The target is the growth inhibitor PemK, from Pseudomonadota.

Target sequence: MTVRGDLVTVSLQGDYGKPRPALIIQSNLLAELESVIVCPITSELRNALFRITIEPDLSNGLQALSQVMADKIATIPRAKIGKTFGRIDDERMRAVERALVLVTGIA

Starting nanobody, numbered sequentially like the target: QVQLQESGGGLVQAGGSLRLSCAASGSVSSSYTMGWYRQAPGKQRELVAVISSGITYYADSVKGRFTISRDNAKNTVYLQMDSLRPEDTAVYYCNAAEYPYSPDPYWGQGTQVTVSS

In silico complex, binder last:
Amino acid sequence: MTVRGDLVTVSLQGDYGKPRPALIIQSNLLAELESVIVCPITSELRNALFRITIEPDLSNGLQALSQVMADKIATIPRAKIGKTFGRIDDERMRAVERALVLVTGIA
Amino acid sequence: QVQLQESGGGLVQAGGSLRLSCAASGSVSSSYTMGWYRQAPGKQRELVAVISSGITYYADSVKGRFTISRDNAKNTVYLQMDSLRPEDTAVYYCNAAEYPYSPDPYWGQGTQVTVSS
Repeated sequence: MTVRGDLVTVSLQGDYGKPRPALIIQSNLLAELESVIVCPITSELRNALFRITIEPDLSNGLQALSQVMADKIATIPRAKIGKTFGRIDDERMRAVERALVLVTGIA
Repeated sequence: QVQLQESGGGLVQAGGSLRLSCAASGSVSSSYTMGWYRQAPGKQRELVAVISSGITYYADSVKGRFTISRDNAKNTVYLQMDSLRPEDTAVYYCNAAEYPYSPDPYWGQGTQVTVSS
């Protein structure tokens, strides 16, 4: 069971078995769907309003300074979600939410 | 496989300076983000500084005192530590990351920095 705010690995075809980290942003009200809405996470830094920087800690389970890519919203099959390795803190989740409003153009 | 070797640690008086080096060998690509992390006894490892594609990031506790840089031709990252304080005492680890989460992260063995008052 995935929960909004979880940090998970995603198995993408063509990744040669290297999992990609992602943040679950899907509403928990949609938990019965066979798809999950996520934002990918990268260690390649950029200066942009749609990039949310997360410092690694024990709660989030990240191993390096990371950024959530709010501009790369993706829907993936639930079967492609692997390990849940941590959770984002509330402050950073609020920042992601503000960036999602920006990148989707919701007024 | 990436191998990392830290050097440059030691004992220094408060207010002094040290320069740490991390030489990477093996298949290190320019896409790897390099960084320094530190762990004091009884504490969790914490971020110090990261460099990725020329963009630098510093923990608030070291901003203005530490400078990270990278020499891509030598596959080496440096941490210049100025205005050192006793609370900077820790083992400093170099990290190379292609992804923010991996079952097999690339860490160095660490170098001890001790700052005396």

All structures and binding effects here are computed, not measured.

Problem 1. What does Ser52Glu, in the nanobody's CDR2, do to the starting baseline?

Solution. The variant comes out far behind in the prediction. Ser52 rests against target Leu45 and hydrogen-bonds to its backbone. Glutamate is longer and charged, and may be disfavored near the target's acidic Glu44, but no reliable complex emerges to confirm this.

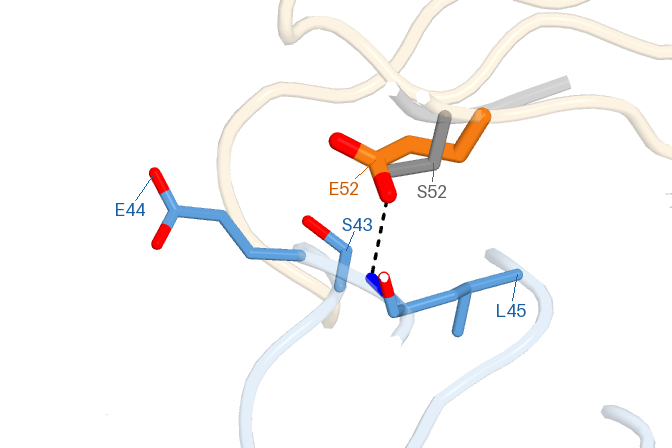
Ser52Glu beside Ser43, Glu44 and Leu45, with the old side chain gray, the new one orange and target residues blue. Each close-up shows one of several predicted models, with close polar atoms joined by dashes; the text counts only contacts that most of the models share.

Problem 2. How do Ser52Leu and Ser53Gly fare together in CDR2?

Solution. Predicted binding is much weaker, with no dependable placement. Leucine lacks the hydroxyl that can bond to the backbone of target Leu45, while glycine removes a side chain that only grazes target Glu44. Their effects cannot be separated.

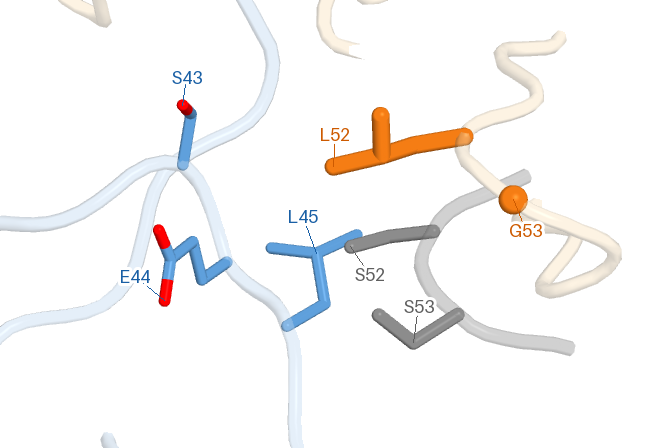
Ser52Leu and Ser53Gly near target Ser43, Glu44 and Leu45.

Problem 3. What happens when Ser52Tyr is paired with Asn95Tyr, at the base of CDR3?

Solution. The pair is predicted to be strongly deleterious. Two large rings replace small polar groups, one against target Leu45 and one just brushing target Gln63 and Ala64. Crowding is plausible, but the docking is too uncertain to implicate either ring.

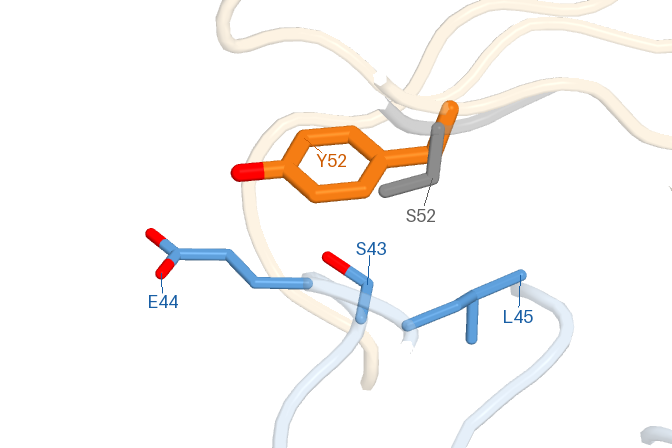
Ser52Tyr beside target Ser43, Glu44 and Leu45.

Problem 4. What is the effect of Tyr99Leu with Pro105Phe, both in CDR3?

Solution. The combination is predicted to be roughly neutral and is not kept. Leu99 retains tyrosine's packing on target Arg20 and adds Lys18, while Phe105 retains proline's contact with target Gln63 and adds Ala64. Touching more residues brings no evident gain here.

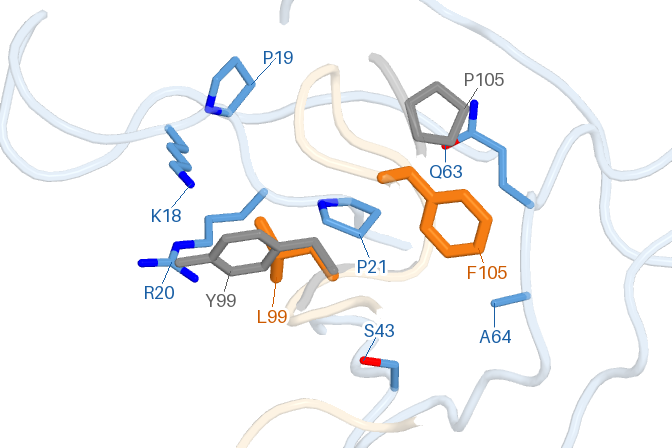
Tyr99Leu and Pro105Phe with target residues including Lys18, Arg20, Gln63 and Ala64.

Problem 5. How does Ser52Lys perform alongside Glu98Asp in CDR3?

Solution. This variant is far inferior by the score and finds no convincing orientation. Lysine replaces the serine bonded to target Leu45. Aspartate keeps the charge of Glu98, which forms a salt bridge with target Lys18, but has less reach. Either change could matter.

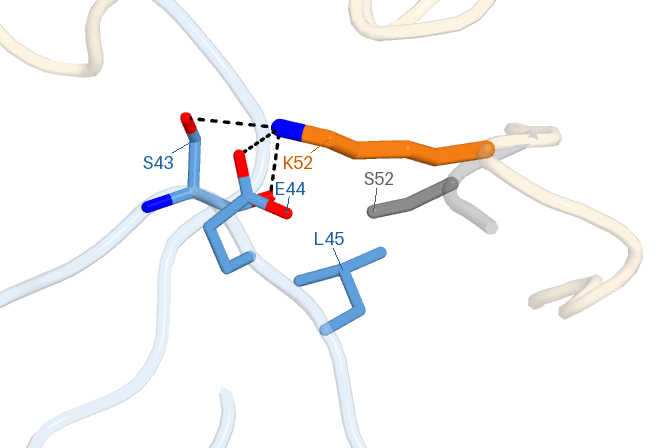
Ser52Lys beside target Ser43, Glu44 and Leu45.

Problem 6. What follows from Thr33Tyr in CDR1?

Solution. The modelled interface deteriorates sharply. Thr33 lies against target Ser43 and hydrogen-bonds to its backbone. Tyrosine's hydroxyl sits at the end of a bulky ring, probably too far out to do the same, and the nanobody is no longer reliably placed.

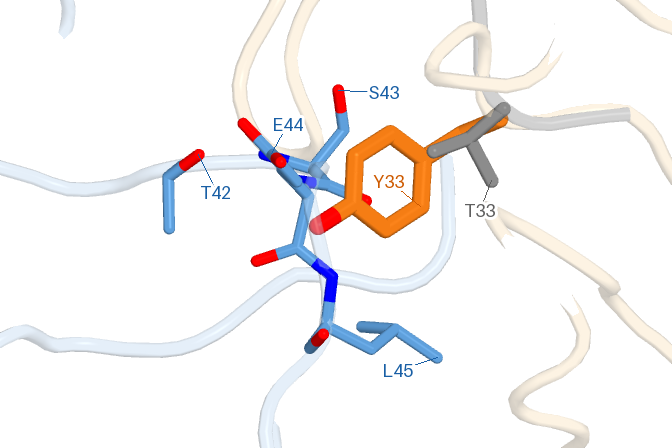
Thr33Tyr laid onto the earlier pose, near target Thr42, Ser43, Glu44 and Leu45.

Problem 7. How do the CDR2 replacements Ser52Gly and Ile55Ser compare with the baseline?

Solution. They fall far behind in the prediction, leaving the binding geometry unresolved. Glycine removes the hydroxyl beside target Leu45, and serine offers little of the greasy surface that Ile55 lays on target Leu45 and Arg46. Both could loosen the loop's hold.

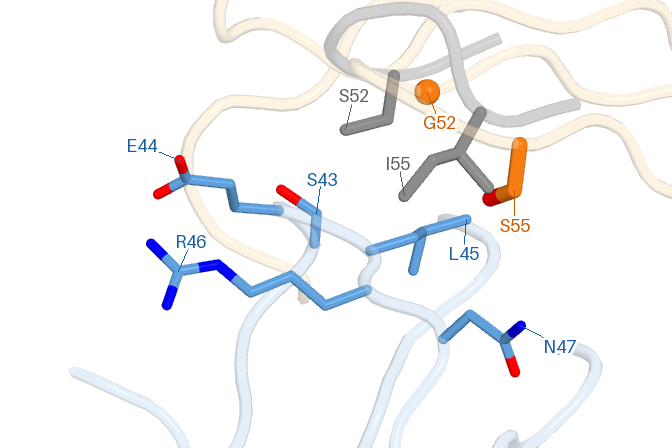
Ser52Gly and Ile55Ser along the target stretch from Ser43 to Asn47.

Problem 8. What results from Val50Phe and Ser52His in CDR2?

Solution. Predicted binding is far weaker. Val50 packs against target Leu65 and Ser52 against Leu45, so two rings must fit where compact side chains sat. With no trustworthy model of the complex, a steric explanation remains tentative.

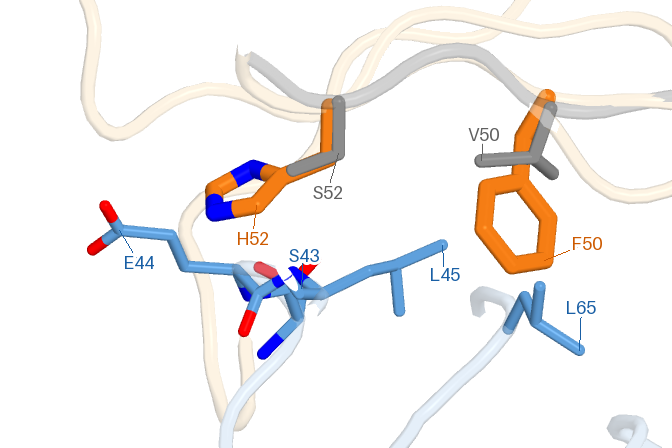
Val50Phe and Ser52His laid onto the earlier pose, near target Ser43, Glu44, Leu45 and Leu65.

Problem 9. What follows from Thr33Ser in CDR1?

Solution. The variant comes out ahead in the prediction and becomes the baseline. Serine preserves both the packing on target Ser43 and the hydrogen bond to its backbone. Binder Ser53 gains a hydrogen bond to target Glu44, while binder Leu47 leaves target Glu55. Dropping threonine's methyl group may let the neighboring loops settle more comfortably.

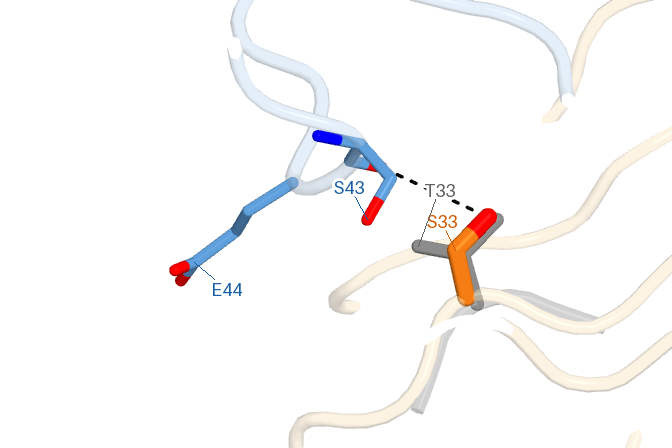
Thr33Ser beside target Ser43 and Glu44.

Problem 10. With Ser33 in place, how do Ser52Ala and the CDR3 replacement Pro103Arg fare?

Solution. The variant is much inferior by the score, and its placement is uncertain. Ser52 now bonds to the backbones of target Ser43 and Leu45, which alanine's methyl group cannot do. Pro103 has no lasting target contact, but arginine changes the loop's charge and flexibility, so it may also contribute.

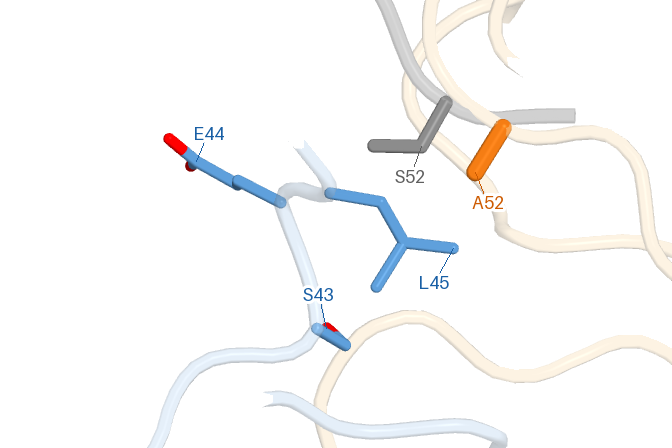
Ser52Ala beside target Ser43, Glu44 and Leu45.

Problem 11. What do Ser53Tyr and Ile55His do in CDR2?

Solution. The modelled interface deteriorates greatly. Tyr53 keeps the hydrogen bond to target Glu44 and adds packing, but His55 only skims target Leu45, Arg46 and Asn47, where isoleucine sat snugly. Binder Tyr57 trades its hydrogen bond to target Glu55 for one to the Arg46 backbone, and binder Ser33 loses its bond to target Ser43. The losses apparently outweigh the gains.

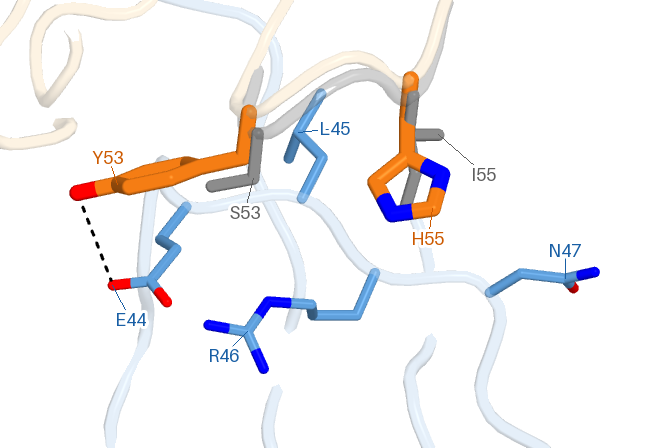
Ser53Tyr and Ile55His near target Glu44, Leu45, Arg46 and Asn47.

Problem 12. How does Tyr57Val, in CDR2, affect the design?

Solution. It is predicted to be highly deleterious. Tyrosine spans target Thr53, Glu55 and Leu65 and hydrogen-bonds to Glu55, whereas valine reaches only Leu65. Binder Ser33 also loses its bond to target Ser43. This lone replacement suggests that the site rewards a long aromatic side chain with a polar tip.

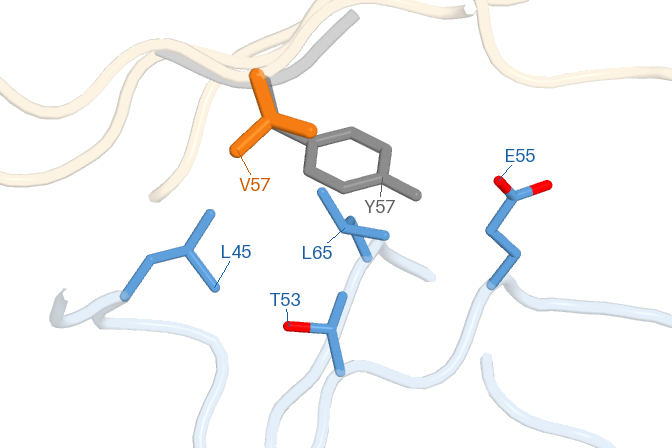
Tyr57Val with target Leu45, Thr53, Glu55 and Leu65.

Problem 13. What comes of combining Glu98Asp and Pro103Leu in CDR3?

Solution. Predicted binding is stronger, and both replacements join the baseline. Leu103 packs on target Pro21 and Phe85, a nonpolar patch that proline left unused. Asp98 loses the backbone hydrogen bond that Glu98 made to target Ser43, and only grazes Ser43 and Lys18. Binder Asn95 gains a bond to the backbone of target Gln63. The hydrophobic packing is a plausible source of the gain, though neither replacement is tested alone.

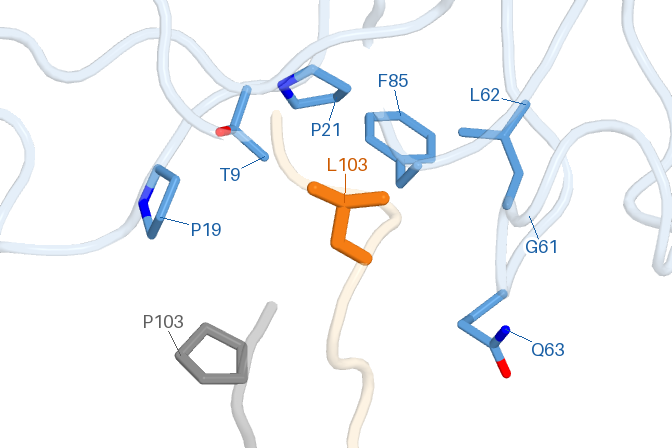
Pro103Leu, with the old binder laid onto the new pose, near target Thr9, Pro19, Pro21 and Phe85.

Problem 14. How does the new baseline respond to Ser33Asn in CDR1 and Ile55Gln in CDR2?

Solution. The variant comes out behind in the prediction. Asn33 keeps serine's contacts with target Ser43 and adds a hydrogen bond to the backbone of target Leu65. Gln55, however, makes only glancing contact with target Leu45, Arg46 and Asn47. As with histidine, losing isoleucine's packing may be costly, although the larger residue at 33 could share responsibility.

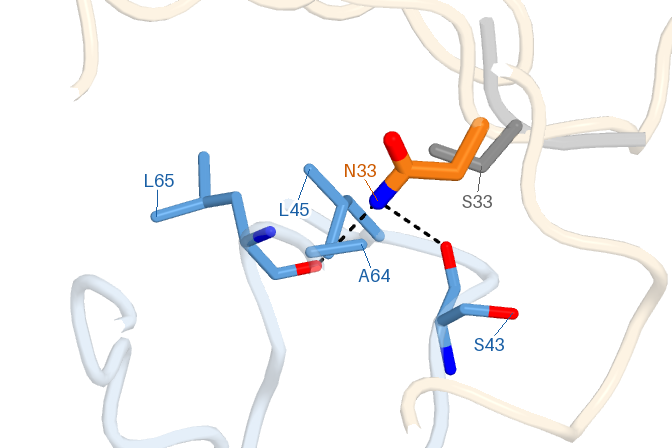
Ser33Asn with target Ser43, Leu45, Ala64 and Leu65.

Problem 15. What is the effect of Val50Lys in CDR2 with Tyr101Phe in CDR3?

Solution. By the score, the pair is far inferior. The nanobody docks differently, with Lys50 packing on and hydrogen-bonding to target Gln63 instead of covering Leu65 as valine does. Phe101 lies against target Lys18, just as tyrosine does. A charge placed at a hydrophobic contact is the likelier cause, though the missing hydroxyl cannot be excluded.

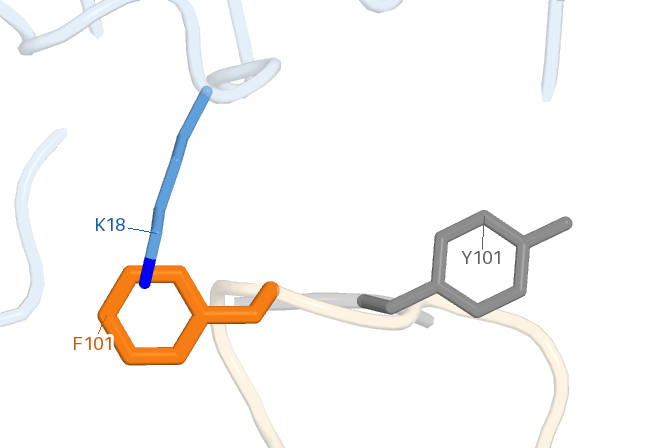
Tyr101Phe beside target Lys18, with the old binder laid onto the new pose.

Problem 16. How do Val50Ile in CDR2 and Leu103Gly in CDR3 fare?

Solution. Predicted binding weakens greatly, and no credible complex forms. Glycine removes the side chain covering target Pro21 and Phe85 and makes the loop more flexible. Isoleucine adds just one carbon beside target Leu65, but a tight site might not accept even that.

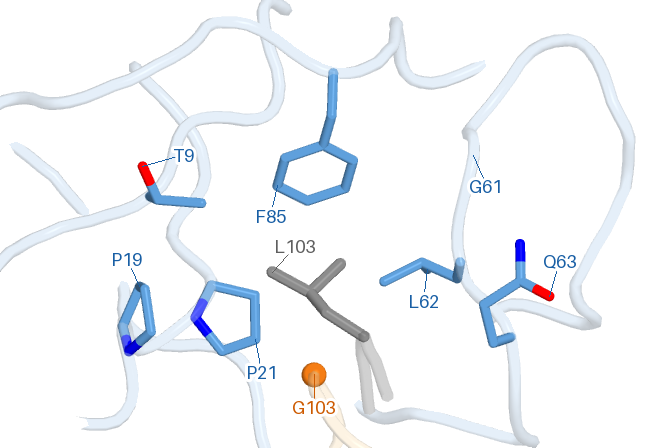
Leu103Gly laid onto the earlier pose, near target Thr9, Pro19, Pro21 and Phe85.

Problem 17. What happens when Ser52Tyr in CDR2 is paired with Pro100Asp in CDR3?

Solution. The modelled interface improves, and this variant becomes the baseline. Tyr52 gives up serine's bond to the backbone of target Leu45, but packs on Glu44 and Leu45 and hydrogen-bonds to Glu44. Asp100 turns proline's packing on target Arg20 into a salt bridge.

The nanobody shifts, bringing its Tyr99 onto target Pro21 and Ile41. There are apparent costs, since binder Ser33 loses its bond to target Ser43, and both Asp98 and Asp100 lie near the like-charged target Glu44. Ser52Tyr fared poorly alongside Asn95Tyr in an earlier baseline, so its value may depend on the surrounding residues and this shifted fit.

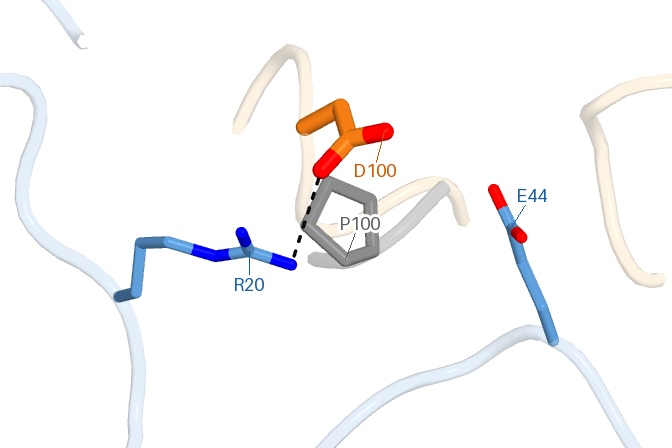
Pro100Asp near target Arg20 and Glu44, with the old binder laid onto the new pose.

Problem 18. What does Ala97Val do in CDR3?

Solution. It is predicted to be deleterious. Valine packs on target Ser43, whereas alanine hardly reaches Ser43 or Ala64. Despite some added packing elsewhere, binder Asn95 loses its bond to the backbone of target Gln63, and binder Tyr99 leaves target Pro21. The branched side chain probably nudges the loop out of a better arrangement.

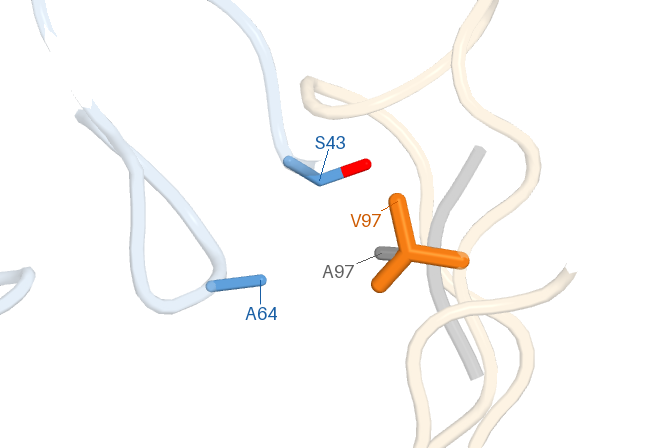
Ala97Val near target Ser43 and Ala64.

Problem 19. How do Ile55Phe in CDR2 and Asp98His in CDR3 compare with the baseline?

Solution. They come out far behind in the prediction. Phe55 extends isoleucine's packing on target Leu45 and Arg46 to Asn47, while His98 removes a negative charge near target Glu44 and makes no stable contact. Both look helpful locally, yet binder Tyr37 and Asn95 lose their bonds to the backbones of target Leu65 and Gln63, and binder Ser33 leaves target Ser43. These wider losses may explain the result.

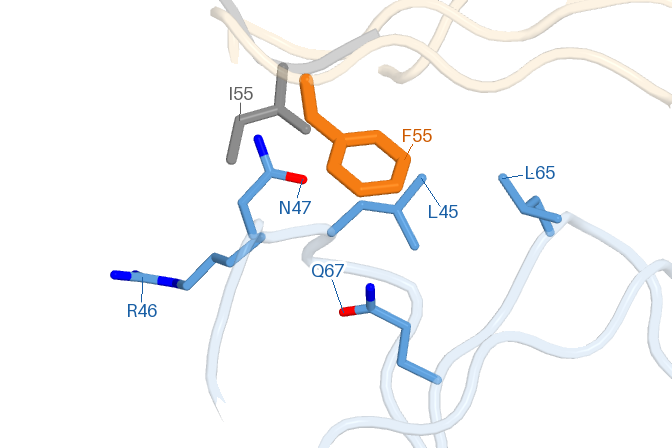
Ile55Phe with target Leu45, Arg46, Asn47, Leu65 and Gln67.

The best design overall is variant 17, carrying Thr33Ser, Ser52Tyr, Glu98Asp, Pro100Asp and Pro103Leu. It is far ahead of the start in the prediction, and its interface is modelled with confidence.

Final sequence: QVQLQESGGGLVQAGGSLRLSCAASGSVSSSYSMGWYRQAPGKQRELVAVIYSGITYYADSVKGRFTISRDNAKNTVYLQMDSLRPEDTAVYYCNAADYDYSLDPYWGQGTQVTVSS

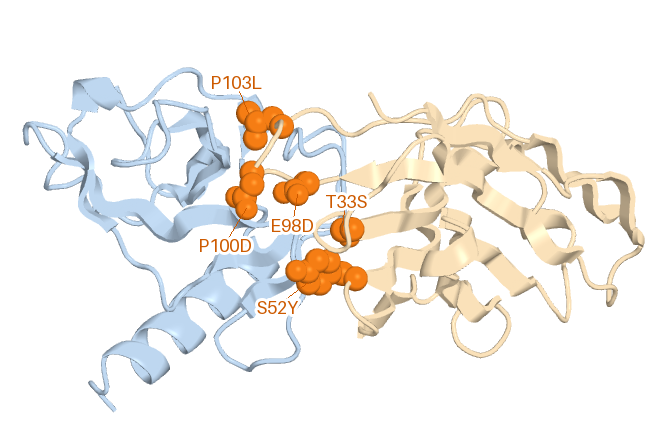
The final complex, with the target pale blue, the binder pale orange and side chains that differ from the start as orange spheres.

Against PemK, the predictions favor a small hydroxyl-bearing residue at binder position 33 beside target Ser43, compact hydrophobic side chains at 50 and 55 against target Leu65 and Leu45, and tyrosine at 57 to span target Thr53, Glu55 and Leu65. Framework Tyr37 and Leu47, never varied, cover target Pro56 and also meet Leu65.

In CDR3, they favor alanine at 97 and a hydrophobic side chain at 103, where leucine finally lies on target Thr9, Pro19, Arg20 and Pro21. Binder Asn95 bonds to the backbone of target Gln63, and binder Tyr99 covers target Pro21, Ile41, Thr42 and Ser43. An acid at 100, facing target Arg20, is favored together with tyrosine at 52, facing target Glu44; every other variant that replaces Ser52 fares poorly.

The predictions argue against a ring at 33, branching at 97 and shortening Tyr57. On the evidence of paired replacements only, they also discourage charge at 50, polar or aromatic residues at 55 and glycine at 103. An added contact seldom pays when it disturbs established packing or bonds to the target's backbone.